Engineer: A loop histidine, flanked by a lysine and a proline, marks this site on a serine/threonine-protein kinase from Passeriformes.

The target is: VHSLSPHPRPSVPHTPTPSQSSFQTASELYQLGPQLGSGGFGTVFSGIRLSDGSPVAIKRVARDSVLQWDELPDGTRVPVEIVLMEKVGSGCHNIIQLLDWFELPDSFLLVMERPEPSQDLLHFLLEQGFLCEELARWLFCQVLEAVRHCTACGVLHRDIKPENLLLDLDSGNLKLIDFGCGTFLQEQVFTQFAGTRTYSPPEWICLGVYHGHSATIWSLGVLLYVMVCGNLPFREDQDIRLGHTFWLLSPECQHLIRWCLSKHPADRPELEEILRHPWQQLPTAKMPTSPPSLCVTDLQFGYRNFHLIE

The starting minibinder is: RRRRNRDGGEISPEDFLLFLDYMLDLFQSMLEKIANAGSEEERAEIIAEYMARFAEYPQLFFEYNGQ

How do they meet?

Analyst: The binder's first helix lies against that histidine, His264, and the target's Cys206, Leu207 and Lys263. Its second helix reaches the target's Val189 and Val209. Every three-digit residue number here belongs to the target. All structures, and all verdicts on whether binding rises, falls or holds, are computed rather than measured.

Engineer: Do F19E and E49D together hurt or help binding?

Analyst: They are predicted to hurt badly. Phe19 in the first helix rests on the target's Leu207, and Glu49 in the second on Ala266. The candidate has no reliable placement. A charge beside leucine is plausibly costly, though either substitution could contribute.

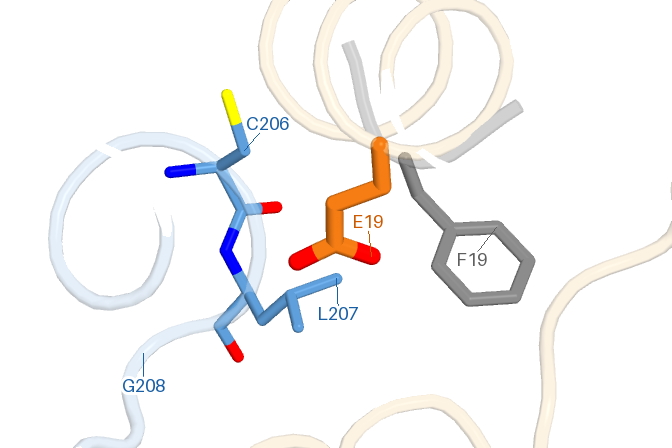
F19E is overlaid on the earlier pose, with the old side chain gray, the new one orange, and target Cys206, Leu207 and Gly208 blue. In every panel, a dashed line is a polar contact in that particular model; the text follows the consensus of the predictions, so the two can differ.

Engineer: Assume R3Y and Y22Q are introduced. Is binding predicted to drop?

Analyst: Yes, steeply. The binder's Arg3 only grazes Trp204, but Tyr22 in the first helix nestles among Pro202, Glu203, Cys206, Leu207, Lys263 and His264, hydrogen bonding to the Lys263 backbone. No convincing complex emerges, perhaps because glutamine cannot replace that broad ring.

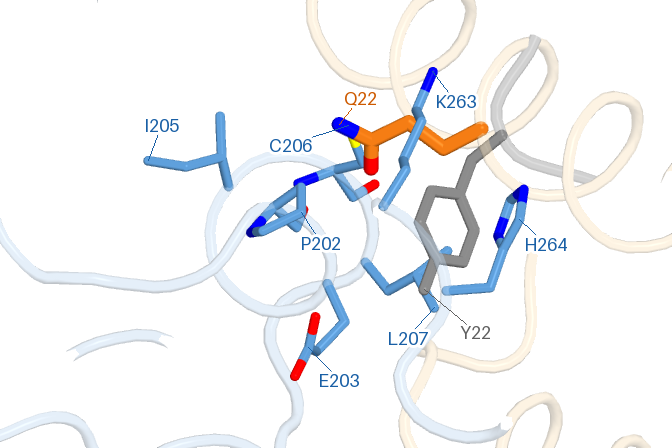
Y22Q is overlaid on the earlier pose among target Pro202, Glu203, Cys206, Leu207, Lys263 and His264.

Engineer: Judge R3I with R4I: does binding drop?

Analyst: Yes, it is predicted to drop. These binder loop arginines merely brush the target's Trp204 and Ile205, yet with isoleucines the docking becomes uncertain. Such faint contacts don't explain the loss.

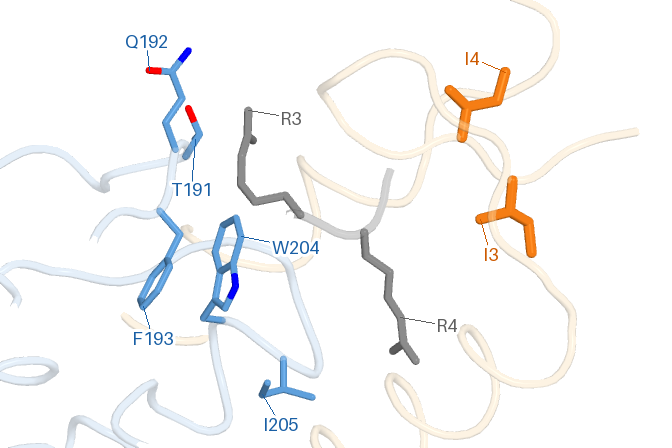
R3I and R4I are overlaid on the earlier pose near target Phe193, Trp204 and Ile205.

Engineer: Does D25N with L26D weaken or strengthen the association?

Analyst: It greatly weakens the predicted association. In the first helix, Asp25 forms a salt bridge with the target's Lys263, Leu26 leans on His264, and both make backbone hydrogen bonds to that histidine. The candidate lacks a dependable pose. Removing one charge and putting another in a hydrophobic position could both matter.

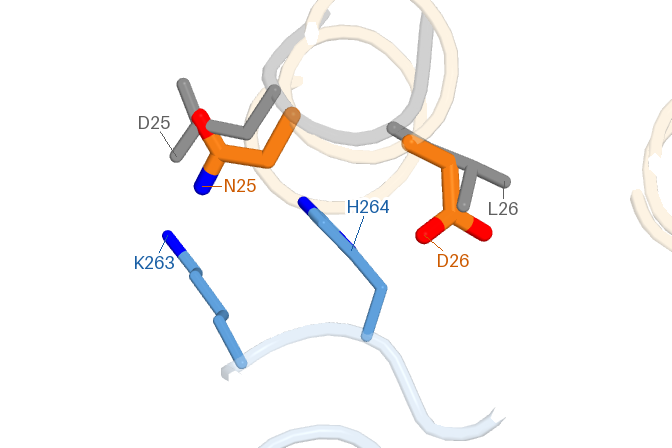
D25N and L26D are overlaid on the earlier pose beside target Lys263 and His264.

Engineer: Do R3L and D25Y hurt or help?

Analyst: They hurt modelled binding severely. Arg3 has little contact to lose, whereas tyrosine at 25 replaces the acidic partner of the target's Lys263 with a bulky neutral ring. That may be why no clear binding mode appears. The starting design remains the current lead.

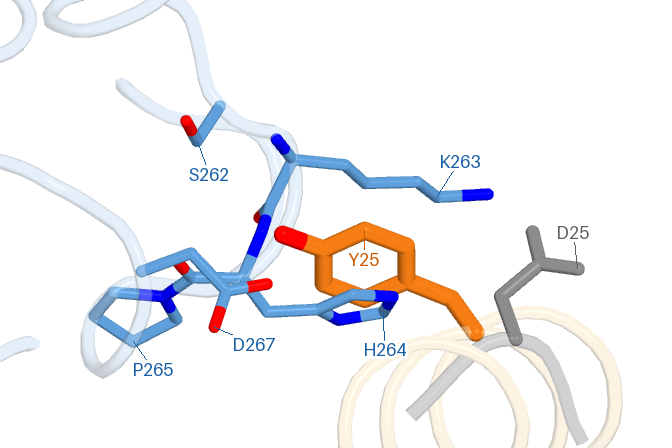
D25Y is overlaid on the earlier pose near target Lys263, His264 and Asp267.

Engineer: Suppose F19Y and E56R go in. Is binding predicted to drop?

Analyst: No, it is predicted to stay about level, so neither is kept. Tyr19 retains the aromatic contact with the target's Leu207, while Arg56 gives up the glutamate's light touch on Val189 and His211. Elsewhere, polar contacts reshuffle: Asp25 loses its salt bridge to Lys263, for example, and Arg53 gains one to Asp267.

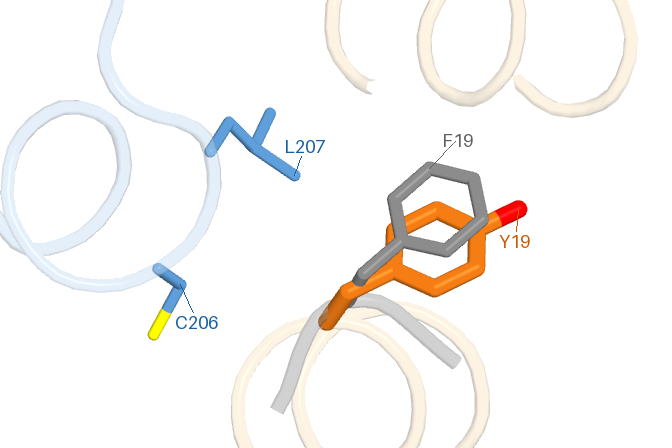
F19Y is shown beside target Cys206 and Leu207.

Engineer: Take R3Q with Y22W: does binding fall?

Analyst: No, predicted binding climbs, and this becomes the current lead. Trp22 gives up the tyrosine's hydrogen bond but keeps its packing partners and adds the target's Pro265. Gln3 only skims Gln192 and Phe193. Arg53 gains a salt bridge to Asp267, although Glu49 comes near that same acid and the first helix loses hydrogen bonds to His264 and Asp267. The larger ring probably fills the site better, but its effect isn't isolated.

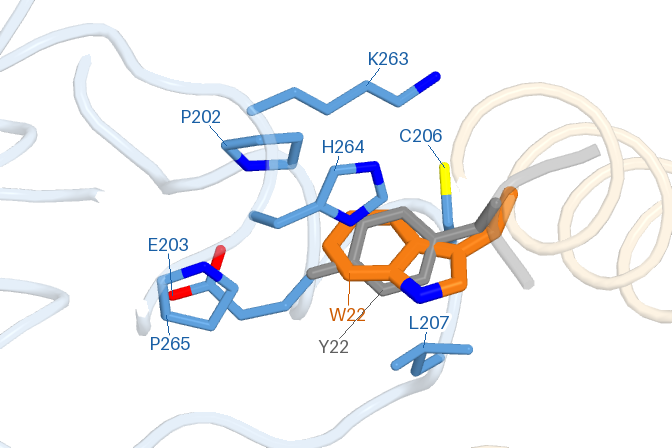
Y22W is shown among target Pro202, Glu203, Cys206, Leu207, Lys263, His264 and Pro265.

Engineer: Do L26H and K33R weaken or strengthen the association?

Analyst: They weaken it sharply in the prediction. In the current lead, Leu26 lies against the target's His264 and Lys33, further along the helix, pairs with Asp267. The candidate cannot be placed with confidence. Since arginine preserves the charge, the more polar side chain at 26 is the likelier cause.

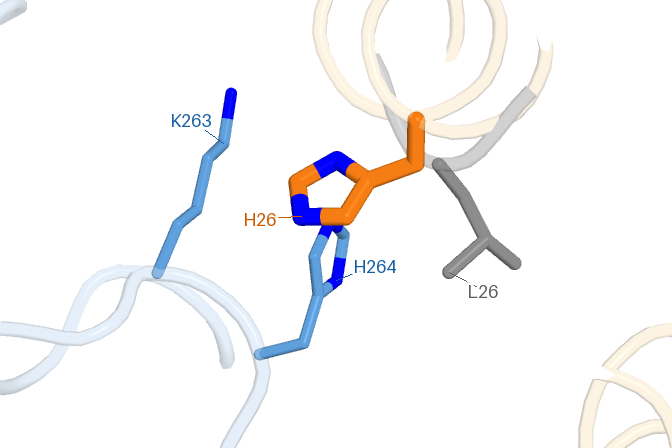
L26H is overlaid on the earlier pose beside target Lys263 and His264.

Engineer: Would W22R with L26N hurt or help?

Analyst: It is expected to hurt greatly. Trp22 and Leu26 both press on the target's His264, and the tryptophan also spans across to Leu207. Charged and polar replacements presumably strip away that hydrophobic surface, and no trustworthy arrangement remains.

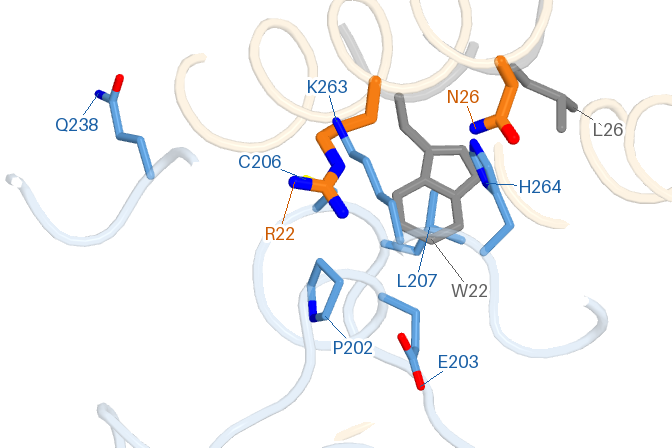
W22R and L26N are overlaid on the earlier pose near target Cys206, Leu207, Lys263 and His264.

Engineer: Assume Y57D and P58T are introduced. Is a drop predicted?

Analyst: No, binding is predicted to rise, and both join the current lead. Asp57 touches the target's Leu207 as the tyrosine does, and position 58 has no lasting contact either way. Asp25 and Lys33 even lose their salt bridges, so these contacts don't explain the gain. Replacing proline may steady the second helix.

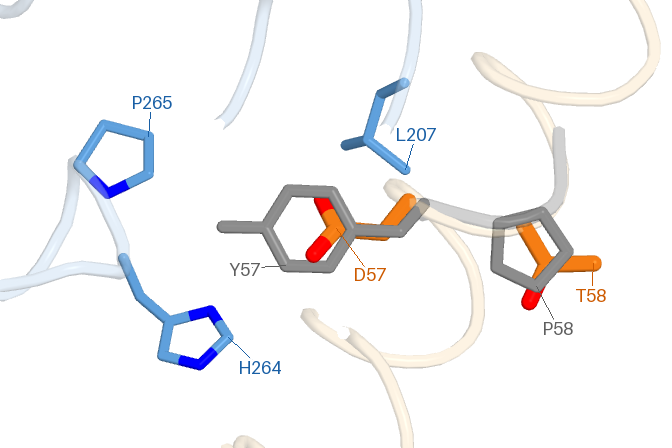
Y57D and P58T are shown with target Leu207, His264 and Pro265.

Engineer: Judge Q3P with I34L: does binding drop?

Analyst: No, computed binding holds steady, and the current lead stays. Gln3, which by now rests on the target's Arg197, loses that contact as proline, and Arg4 lets go of Trp204, Ile205 and Gly208. Position 34 in the first helix stays off the interface. These loop contacts seem dispensable.

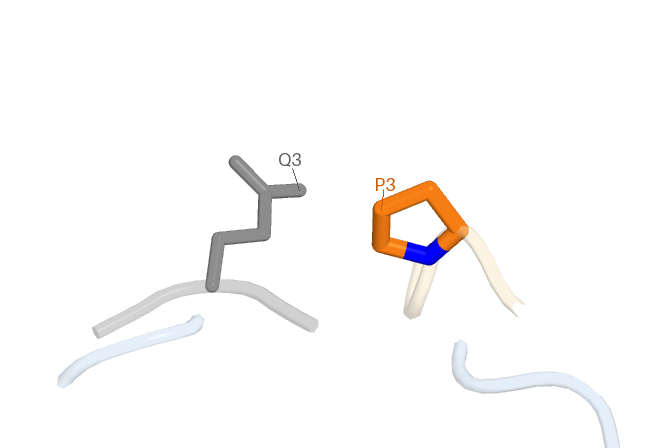
Q3P is shown with the old binder overlaid on the new pose and no target residue close enough to draw.

Engineer: Does D21E with W22D weaken or strengthen the association?

Analyst: It weakens the modelled association drastically. Asp21 pairs with the target's Lys263, and glutamate at least keeps that charge. Aspartate at 22, however, replaces the large ring with a small acid near the target's Glu203, probably the main reason no credible fit emerges.

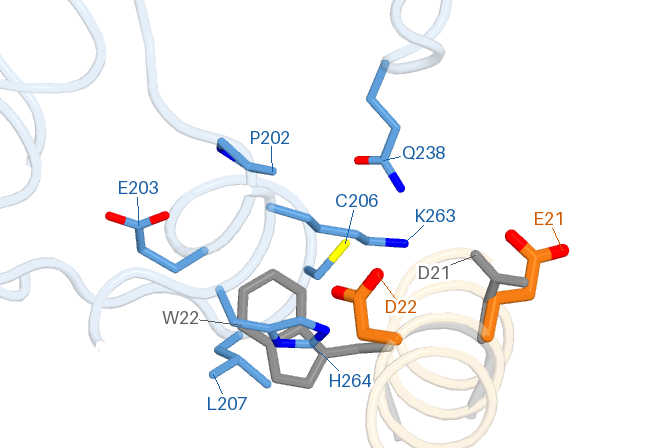
D21E and W22D are overlaid on the earlier pose near target Glu203, Leu207, Lys263 and His264.

Engineer: Do R2P and D57L hurt or help?

Analyst: They are predicted to hurt a great deal. Beforehand, Arg2 in the loop grazes the target's Ile205 and Asp237, and Asp57 meets Leu207. Afterwards the placement is unresolved. Leucine might seem a natural partner for leucine, so the contacts offer little explanation. Position 57 may prefer a polar group, or proline may distort the loop.

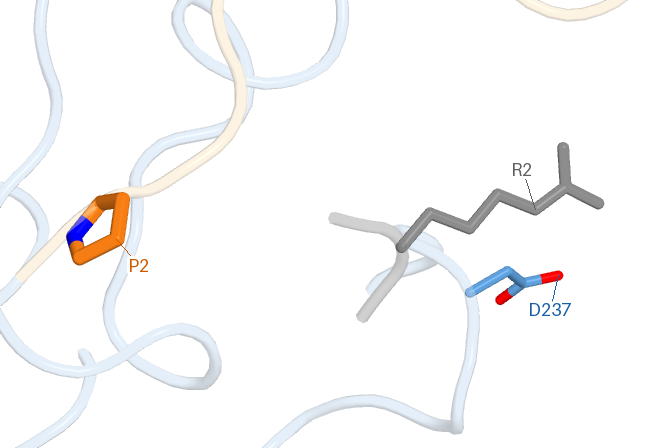
R2P is overlaid on the earlier pose near target Asp237.

Engineer: With D25P and E56Q, is binding predicted to drop?

Analyst: Yes, by a wide margin. In the current lead, Asp25 lies against the target's Lys263 and hydrogen bonds to His264, while Pro25 scarcely reaches Lys263. Leu18 also comes off Cys206, and position 56 loses a faint touch on His211. Proline within the first helix may well disturb its binding face.

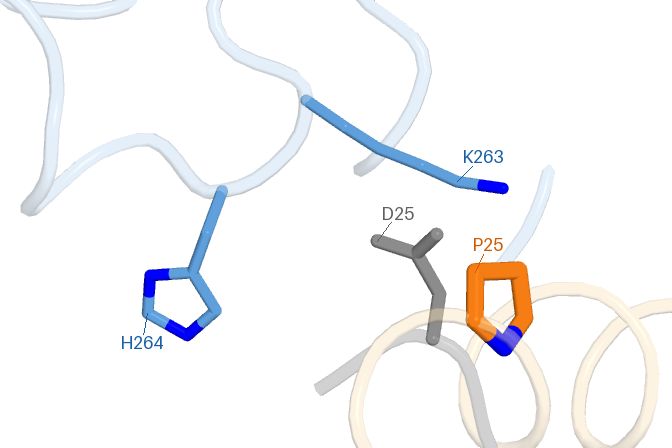
D25P is shown beside target Lys263 and His264.

Engineer: Consider R2F with R6Q: does binding fall?

Analyst: No, it holds about steady in the prediction, and neither is carried forward. Phe2 settles on the target's Phe193, Thr196 and Arg197, replacing the arginine's glancing contacts, while Gln6 loses a hydrogen bond to the Gly208 backbone. The two may cancel, or neither may matter much.

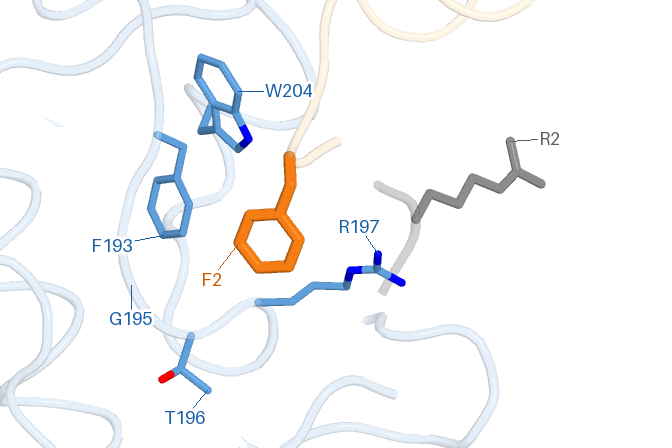
R2F is shown near target Phe193, Thr196 and Arg197, with the old binder overlaid on the new pose.

Engineer: Do Q59R and E63K weaken or strengthen the association?

Analyst: They strengthen the predicted association, and both are kept. Neither second-helix position has a persistent target contact before or after, though Leu18 gains one with Ile205. Added positive charge might act at a distance, but the local contacts supply no explanation.

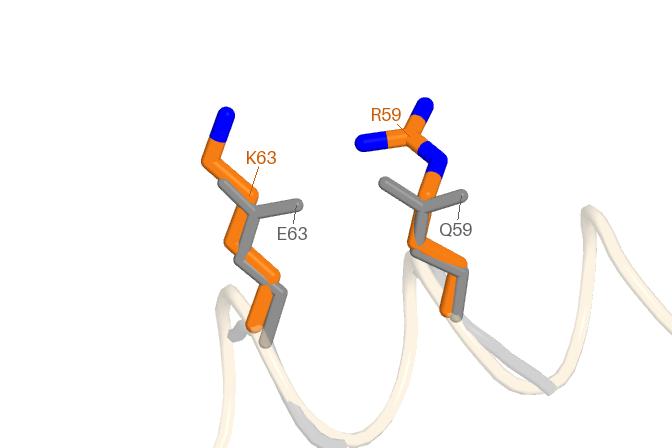
Q59R and E63K are shown with no target residue close enough to draw.

Engineer: Which design comes out best overall?

Analyst: That candidate, which carries R3Q, Y22W, Y57D, P58T, Q59R and E63K and is predicted to bind far better than the start.

Its sequence is: RRQRNRDGGEISPEDFLLFLDWMLDLFQSMLEKIANAGSEEERAEIIAEYMARFAEDTRLFFKYNGQ

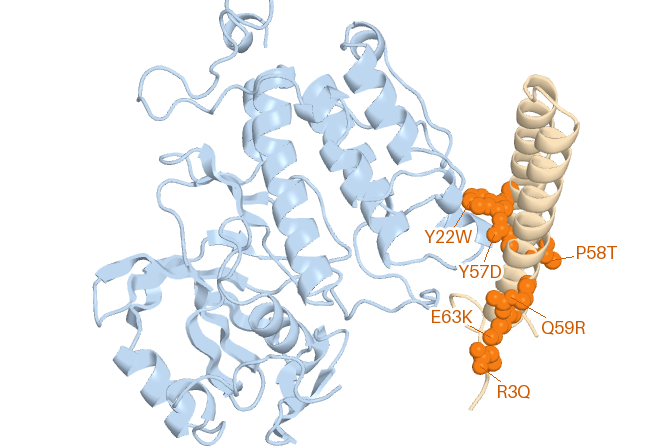
The whole final complex shows the target in pale blue, the binder in pale orange, and side chains that differ from the start as orange spheres.

Engineer: What does this target want from a binder?

Analyst: The predictions favor a large aromatic at binder position 22, with tryptophan reaching from the target's Pro202 and Leu207 to His264 and Pro265. Hydrophobic side chains surround it: Leu18 on Ile205 and Cys206, Leu26 on His264, and Phe19 and Phe61 on Leu207, with tyrosine tolerated at 19. Leu60 and Tyr64 cover Val189 and Val209.

Polar partners complete the best design. Asp21 pairs with the target's Lys263 and Arg53 with Asp267, while Asp25 rests against Lys263. Asp57 hydrogen bonds to His264, and Asn65 to the Leu207 backbone. The predictions also favor aspartate with threonine at 57 and 58, and basic residues at 59 and 63, each only as a pair.

They disfavor candidates with a nonaromatic polar residue at 22, a polar residue at 26, an acid at 19, a replacement for Asp25, isoleucines at both 3 and 4, or leucine at 57 alongside proline at 2. Because the substitutions all come in pairs, blame on any single position remains an inference.